# Antibody substitutions against a Leptospira copper chaperone-like protein

The target is a copper chaperone-like protein from Leptospira: MKEIRLTVEGMTCLHCLKTIESALKEAGFTGKANLENREVVYYGKGTTEELSKVKETILKKGYKPE

The starting antibody Fv has heavy (HC) and light (LC) chains, each numbered sequentially: VH: EVQLVESGGGLVQPGGSLRLSCAASGFTATQYMDHWVRQAPGKGLEWVASITARSQIISYADSVKGRFTISADTSKNTAYLQMNSLRAEDTAVYYCARLDFSIEWTDEDVELVLKEYWGQGTLVTVSS VL: DIQMTQSPSSLSASVGDRVTITCRASQSIDDDLAWYQQKPGKAPKLLIYSADTLQSGVPSRFSGSRSGTDFTLTISSLQPEDFATYYCQQYFGSVYTFGQGTKVEIK

Predicted starting complex, target first:
Amino acid sequence: MKEIRLTVEGMTCLHCLKTIESALKEAGFTGKANLENREVVYYGKGTTEELSKVKETILKKGYKPE
Amino acid sequence: EVQLVESGGGLVQPGGSLRLSCAASGFTATQYMDHWVRQAPGKGLEWVASITARSQIISYADSVKGRFTISADTSKNTAYLQMNSLRAEDTAVYYCARLDFSIEWTDEDVELVLKEYWGQGTLVTVSS
Amino acid sequence: DIQMTQSPSSLSASVGDRVTITCRASQSIDDDLAWYQQKPGKAPKLLIYSADTLQSGVPSRFSGSRSGTDFTLTISSLQPEDFATYYCQQYFGSVYTFGQGTKVEIK
């Protein structure tokens, strides 16, 4: 299991952190959002398929993953 | 052990400037926001400005935009409020507050956890 | 901008009374609402956050609830130390608006 990091735009509030981490949990990931680093970290294998699912999860909540 | 101390308040004429300081000690949290909240004599609380630990997210109330600037010096563990073009309606006690925050995961959901600390307040009087 | 309409602006009550204070948000703010108590000459004290979560050390006679955009602070049995001014505050987004306050007075 690796720590995989991605930049997420639009993550500027406490509500944003809770929304993103809740969505990750619901999608079956373990992760953390850091407010002012504009960064989401998840633990996984780092496959392309896995990362695409994480990005889609974040995008569906209205935030822009890189 | 945890402490916030405001300083820099005083009497100033309309159109003048003042710089408030909020010195923090005893804090260990890595995610937090510093806030300035003011209270005019006999009136309610008004949020003024906020800044995050690394100063990447800054916000202001509409009533102070363009006149006030919040900043932080992490090496001194101190937040500042630079107040320019002061008006009589800016007369208030100015509090600094620190909001330590985290998201904790439970079996069922995620929860926001807040710890909040306040200074004693510093009086700013804007009078001709 | 999110407006917080707090009511009543003041009330008079006796020790032992059940007291209810309300705040209405001008839009949905999820559960991102806090309640503060302030006594004269002192900084505010956080009582409740996330609409209904009691801060550590706050007596259980305080409770919070939400129905849509309406939020309620309840003091189940008012104590002498509860005579104070109470504020709601929303923290949805990055603008942290307070309600105008409710002064709870003795009789």

All structures and outcomes here are computed predictions, with no experimental confirmation.

## HC S55T/I57T/D109E and LC D32Y

Do these substitutions strengthen binding? No, predicted binding gets much weaker, and the starting design remains the working design.

Originally, HC I57 rests against target T12 and L35, LC D32 hydrogen-bonds to target H15, and HC S55 and D109 only graze the surface. The mutant cannot be placed reliably, so its contacts and the substitution responsible are unknown.

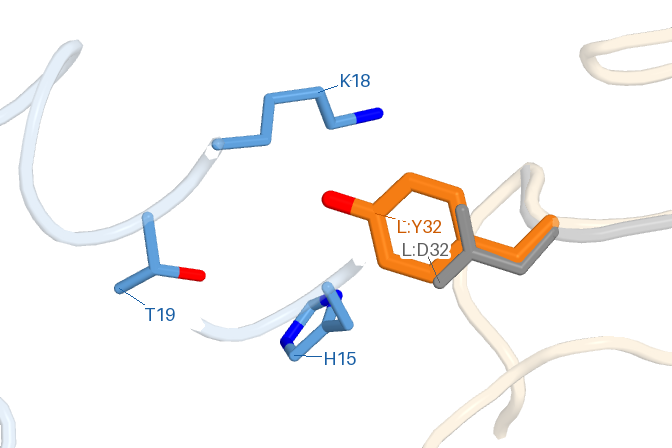
LC D32Y is overlaid on the earlier pose near target H15, K18 and T19, with the old side chain gray, the new orange and the target blue. The close-ups each come from a single predicted structure, whose polar contacts are dashed; the description keeps to bonds found in a majority of the models.

## HC R54K/L112I

Is the interaction likely to be reinforced by HC R54K/L112I? No, it is likely left as is, and neither substitution is kept.

In CDR-H2, lysine preserves arginine's charge and its contacts with target E36, adding a hydrogen bond to target N37. HC I112 newly reaches target L14 and K18, but HC I103 loses K18, so gains and losses may cancel.

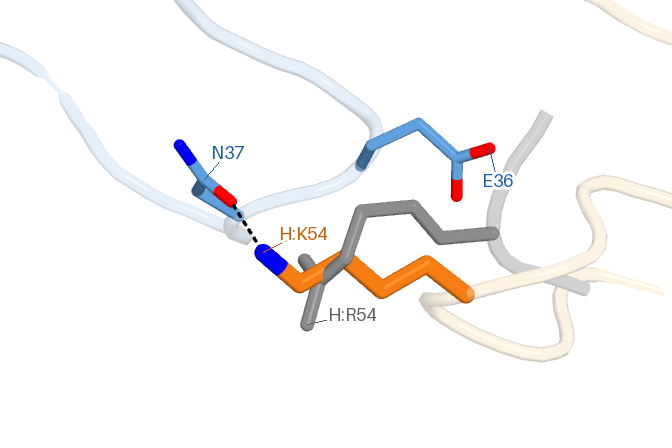
HC R54K is shown with target E36 and N37.

## HC R54I and LC G93S

Is this pair an upgrade over the working design? No, it is a predicted downgrade and is dropped.

HC I54 retains the backbone hydrogen bond and packing with target E36, but offers that acid no positive charge. In CDR-L3, S93 loses glycine's slight contact with target C13 and H15, and LC D30 also leaves H15. Either substitution could be responsible.

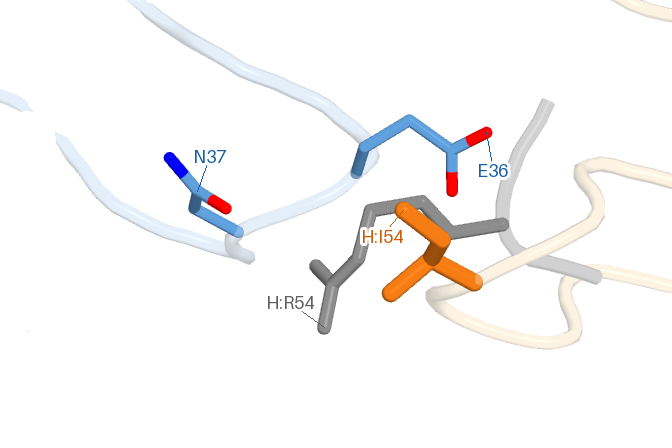
HC R54I is shown with target E36 and N37.

## HC D34T

Does HC D34T leave binding intact? No, it is predicted to impair binding severely, so aspartate stays.

Neither side chain steadily touches the target, yet HC W105 loses its hydrogen bond to target E21. Position 34 may support the binding loops from behind, though the contacts do not explain so large a loss.

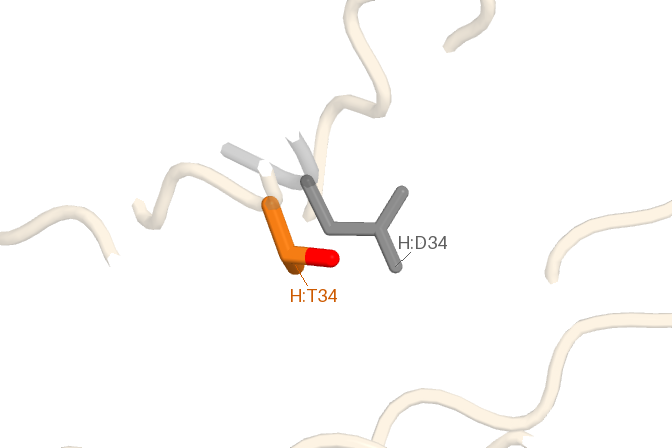
HC D34T is shown with no target residue close enough to draw.

## HC M33D/V110S/L114F and LC F92A

Does this mutant raise, lower or preserve binding? It lowers predicted binding sharply and is discarded.

In the working design, four hydrophobic side chains face one target helix: HC M33 meets L14, HC L114 grazes it, HC V110 covers E21 and S22, and LC F92 lies against H15. The mutant has no dependable pose. Making three of them polar or small plausibly strips away too much packing.

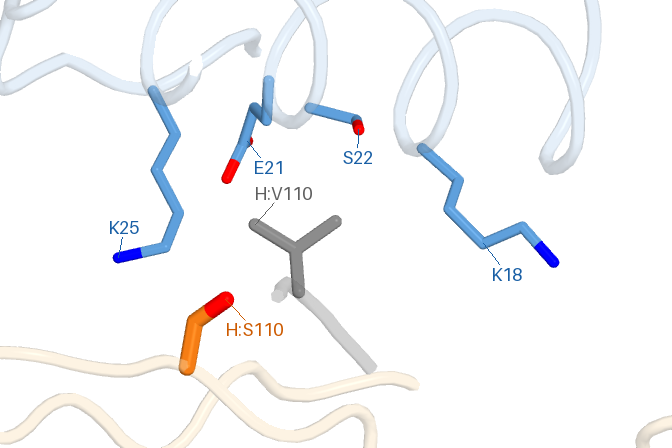
HC V110S is overlaid on the earlier pose near target K18, E21, S22 and K25.

## HC T30E

Does HC T30E strengthen binding? Yes, it strengthens predicted binding, and this mutant becomes the working design.

The CDR-H1 threonine makes no lasting target contact. Glutamate is longer and negatively charged, and forms a salt bridge with K32 on a target strand, the likely source of the gain.

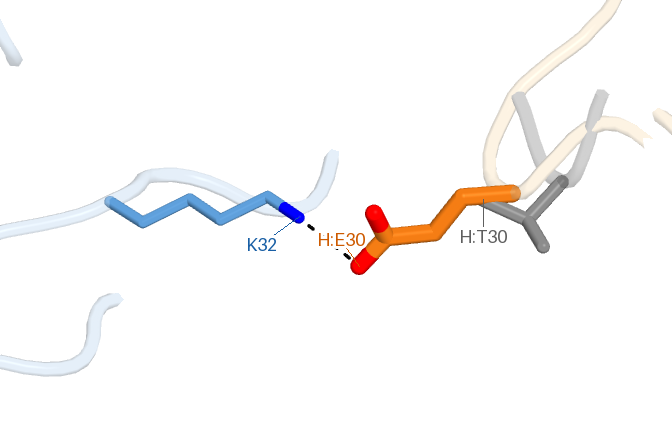
HC T30E is shown with target K32.

## HC T52I

Is the interaction likely to be reinforced by HC T52I? No, it is likely unchanged, and threonine stays.

Isoleucine gives up a hydrogen bond to target E36 but packs against both L35 and E36 in that loop. HC R54 gains a salt bridge to E36, while HC A53 and R54 lose their backbone bonds to it. The exchange appears roughly even.

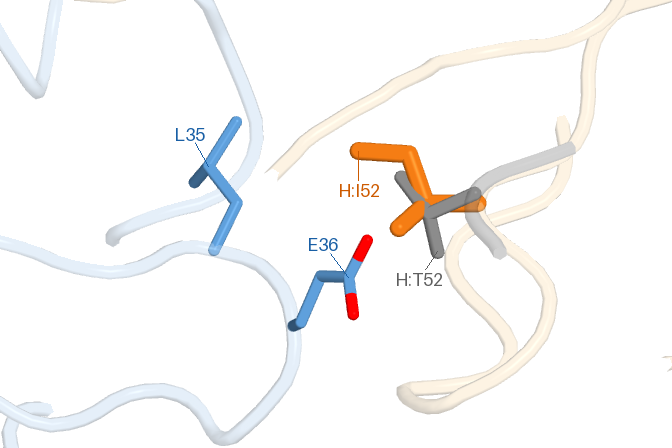
HC T52I is shown with target L35 and E36.

## HC E111K

Is HC E111K an upgrade? No, it is a predicted sideways move and is not adopted.

The CDR-H3 glutamate has no stable target contact, and lysine only brushes target K18, which may explain why reversing the charge matters little. Elsewhere, HC S55 replaces HC T52 in bonding to target E36.

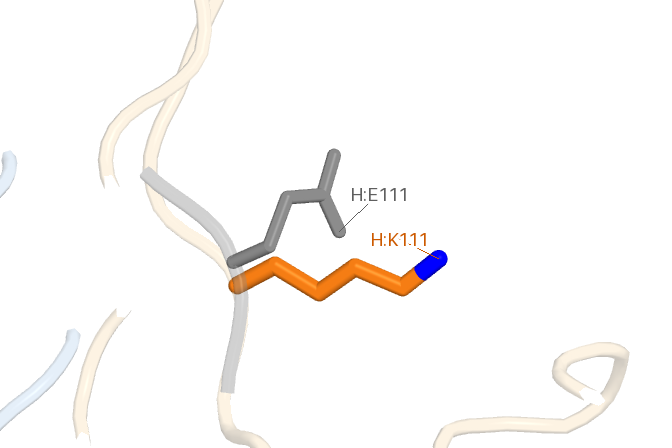
HC E111K is shown with no target residue in drawing range.

## HC A53L/F101S/I103V/D109G

Do these substitutions leave binding intact? No, predicted binding suffers greatly, and the working design stands.

HC F101 normally nestles against target L14, L17 and L35. In a shifted pose, serine hydrogen-bonds along target N34 to E36 but abandons L14 and L17. HC V103 loses target K18, HC L53 and G109 have no steady contacts, and the salt bridge to target K32 breaks. New polar bonds seem a poor trade for hydrophobic packing, although no substitution is isolated.

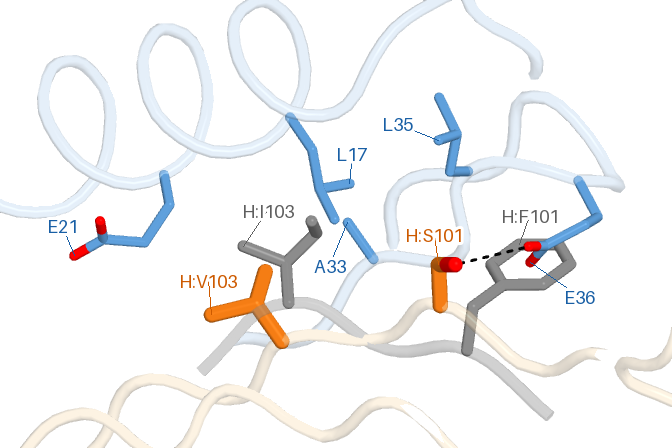
HC F101S/I103V is shown near target L17, E21, A33, L35 and E36, with the old binder overlaid on the new pose.

## HC R54K/D109V

Does HC R54K/D109V raise, lower or preserve binding? It lowers predicted binding substantially and is set aside.

HC K54 reproduces arginine's contacts. HC V109 loses aspartate's hydrogen bond to target S22, and HC E30 parts from target K32. Since R54K was tolerated in another pairing, suspicion falls on valine, whose branched side chain might distort CDR-H3.

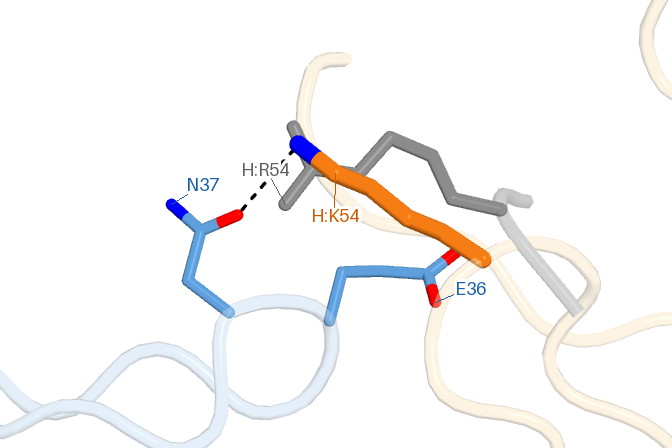
HC R54K is shown beside target E36 and N37.

## LC G93R/S94Y

Does LC G93R/S94Y strengthen binding? No, predicted binding gets weaker, and both are rejected.

The small original residues skim the target's T12–C13 loop. In the mutant the pose moves: LC Y94 leans on target E36 and R38, LC R93 grazes R38, and HC E30 swaps target K32 for R5. This much bulk may not fit the original arrangement.

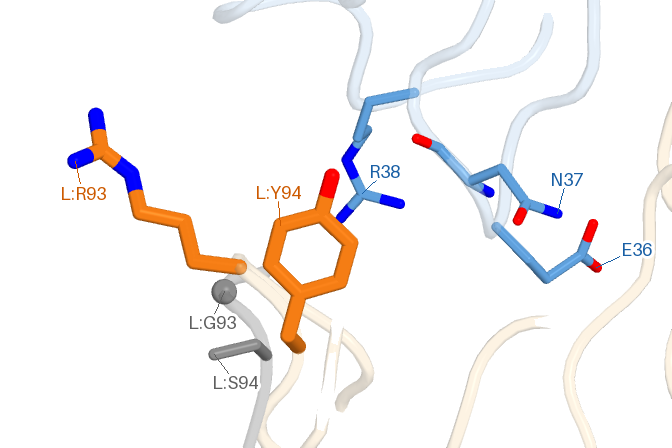
LC G93R/S94Y is shown near target E36, N37 and R38, with the old binder overlaid on the new pose.

## HC I103Q

Is the interaction likely to be reinforced by HC I103Q? No, it likely stays about the same, so isoleucine remains.

Isoleucine lies against L17, K18 and E21 of the target helix. Glutamine loses K18 but keeps the other two and adds hydrogen bonds with target E21, K32 and A33, which apparently compensate.

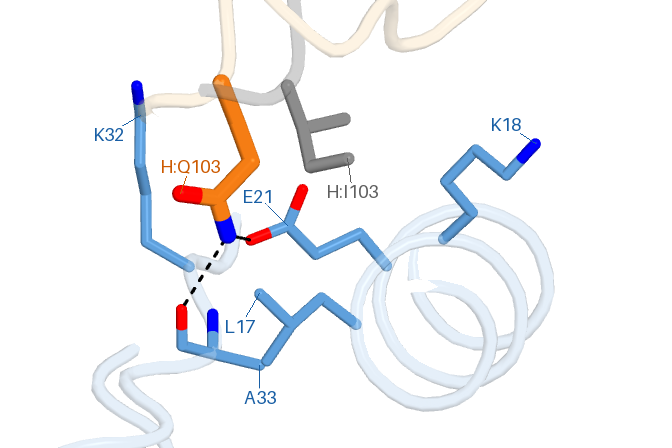
HC I103Q is shown with target L17, K18, E21, K32 and A33.

## HC T106I/D107E/D109G and LC S94T

Is this mutant an upgrade? Yes, it is a predicted upgrade, and all four substitutions enter the working design.

HC 106 and 107 still bond to target K25 through their backbones, which may explain their tolerance of new side chains. HC G109 gives up the bond to target S22, so that bond looks dispensable. LC T94, one methyl larger than serine, now packs against target T12, and HC V110 reaches target K18. Credit cannot be divided among the four.

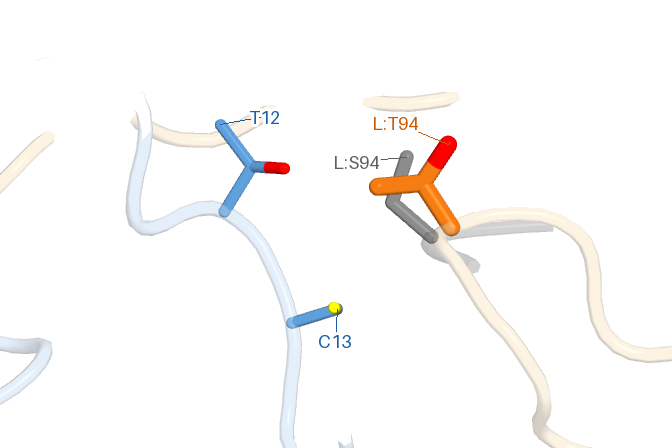
LC S94T is shown with target T12 and C13.

## HC K115D

Does HC K115D leave binding intact? No, it impairs predicted binding, and lysine is retained.

Neither residue has a steady target contact, but HC E30 loses target K32 and HC V110 loses target K18. The charge reversal may act indirectly by unsettling the base of CDR-H3.

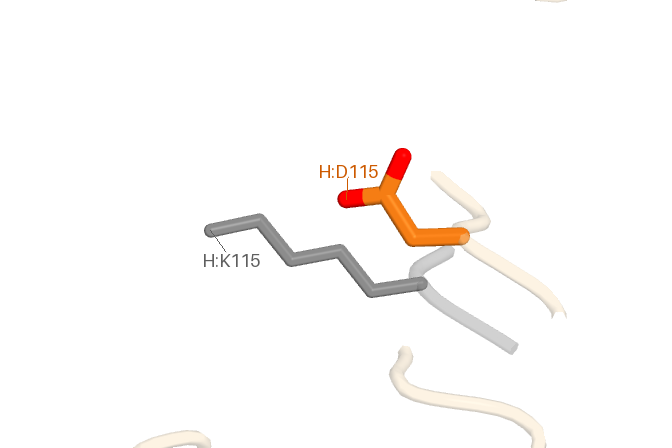
HC K115D is shown with no target residue near enough to draw.

## HC T52I/E116S

Does HC T52I/E116S raise, lower or preserve binding? It raises predicted binding, and the pair joins the working design.

HC T52 by now only grazes target L35 and E36, so isoleucine packs against both without sacrificing its own hydrogen bond. HC I57 gains target R38, and LC Y91 gains target L14. Position 116 has no steady contact before or after. Because T52I alone was neutral earlier, the gain may depend on E116S or on the intervening substitutions.

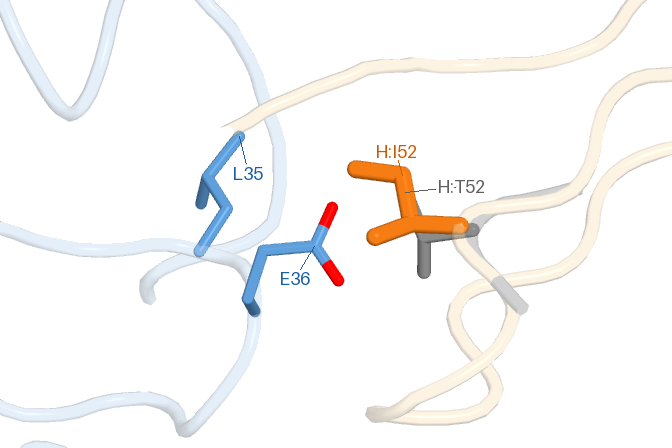
HC T52I is shown beside target L35 and E36.

## HC I57V/I103L

Does HC I57V/I103L strengthen binding? No, predicted binding gets far weaker, and the working design is unchanged.

The shorter HC V57 keeps target T12 but loses R38. HC L103 touches the same helix residues as isoleucine, yet target K18 loses both its packing with HC V110 and its salt bridge with LC D32. Altered side-chain shape may disturb these neighbors, but neither substitution is tested alone.

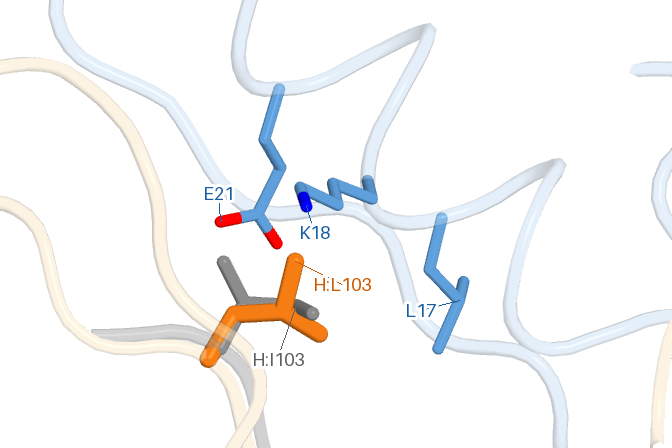
HC I103L is shown with target L17, K18 and E21.

## The resulting design

The best design carries HC T30E/T52I/T106I/D107E/D109G/E116S and LC S94T. It has a confidently modelled interface and is predicted to bind far better than the start.

Its sequence is: VH: EVQLVESGGGLVQPGGSLRLSCAASGFTAEQYMDHWVRQAPGKGLEWVASIIARSQIISYADSVKGRFTISADTSKNTAYLQMNSLRAEDTAVYYCARLDFSIEWIEEGVELVLKSYWGQGTLVTVSS VL: DIQMTQSPSSLSASVGDRVTITCRASQSIDDDLAWYQQKPGKAPKLLIYSADTLQSGVPSRFSGSRSGTDFTLTISSLQPEDFATYYCQQYFGTVYTFGQGTKVEIK

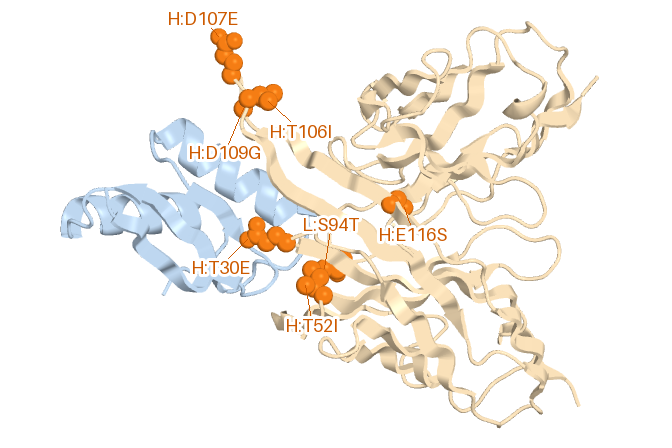
The final complex shows the target in pale blue, the binder in pale orange and substituted side chains as orange spheres.

## What this target wants

The predictions favor hydrophobic coverage of the target helix and neighboring L35. HC F101 meets target L14, L17 and L35, while HC M33 and LC Y91 and F92 cover target L14 and H15. HC I103, W105 and V110 extend the packing along the helix, and W105 also hydrogen-bonds to target E21. Glutamine is tolerated at HC 103.

Around this core, the models favor acids at HC 30 and LC 32, opposite target K32 and K18. Near the target's L35–E36 loop, they favor isoleucine at HC 52 and 57, backbone hydrogen bonds and probably a basic residue at HC 54. Modest side chains seem to suit LC 93 and 94.

The predictions argue against stripping hydrophobic side chains from the core, crowding CDR-L3 and combining HC I57V with I103L. They also favor leaving HC D34 and K115 alone, although neither steadily touches the target.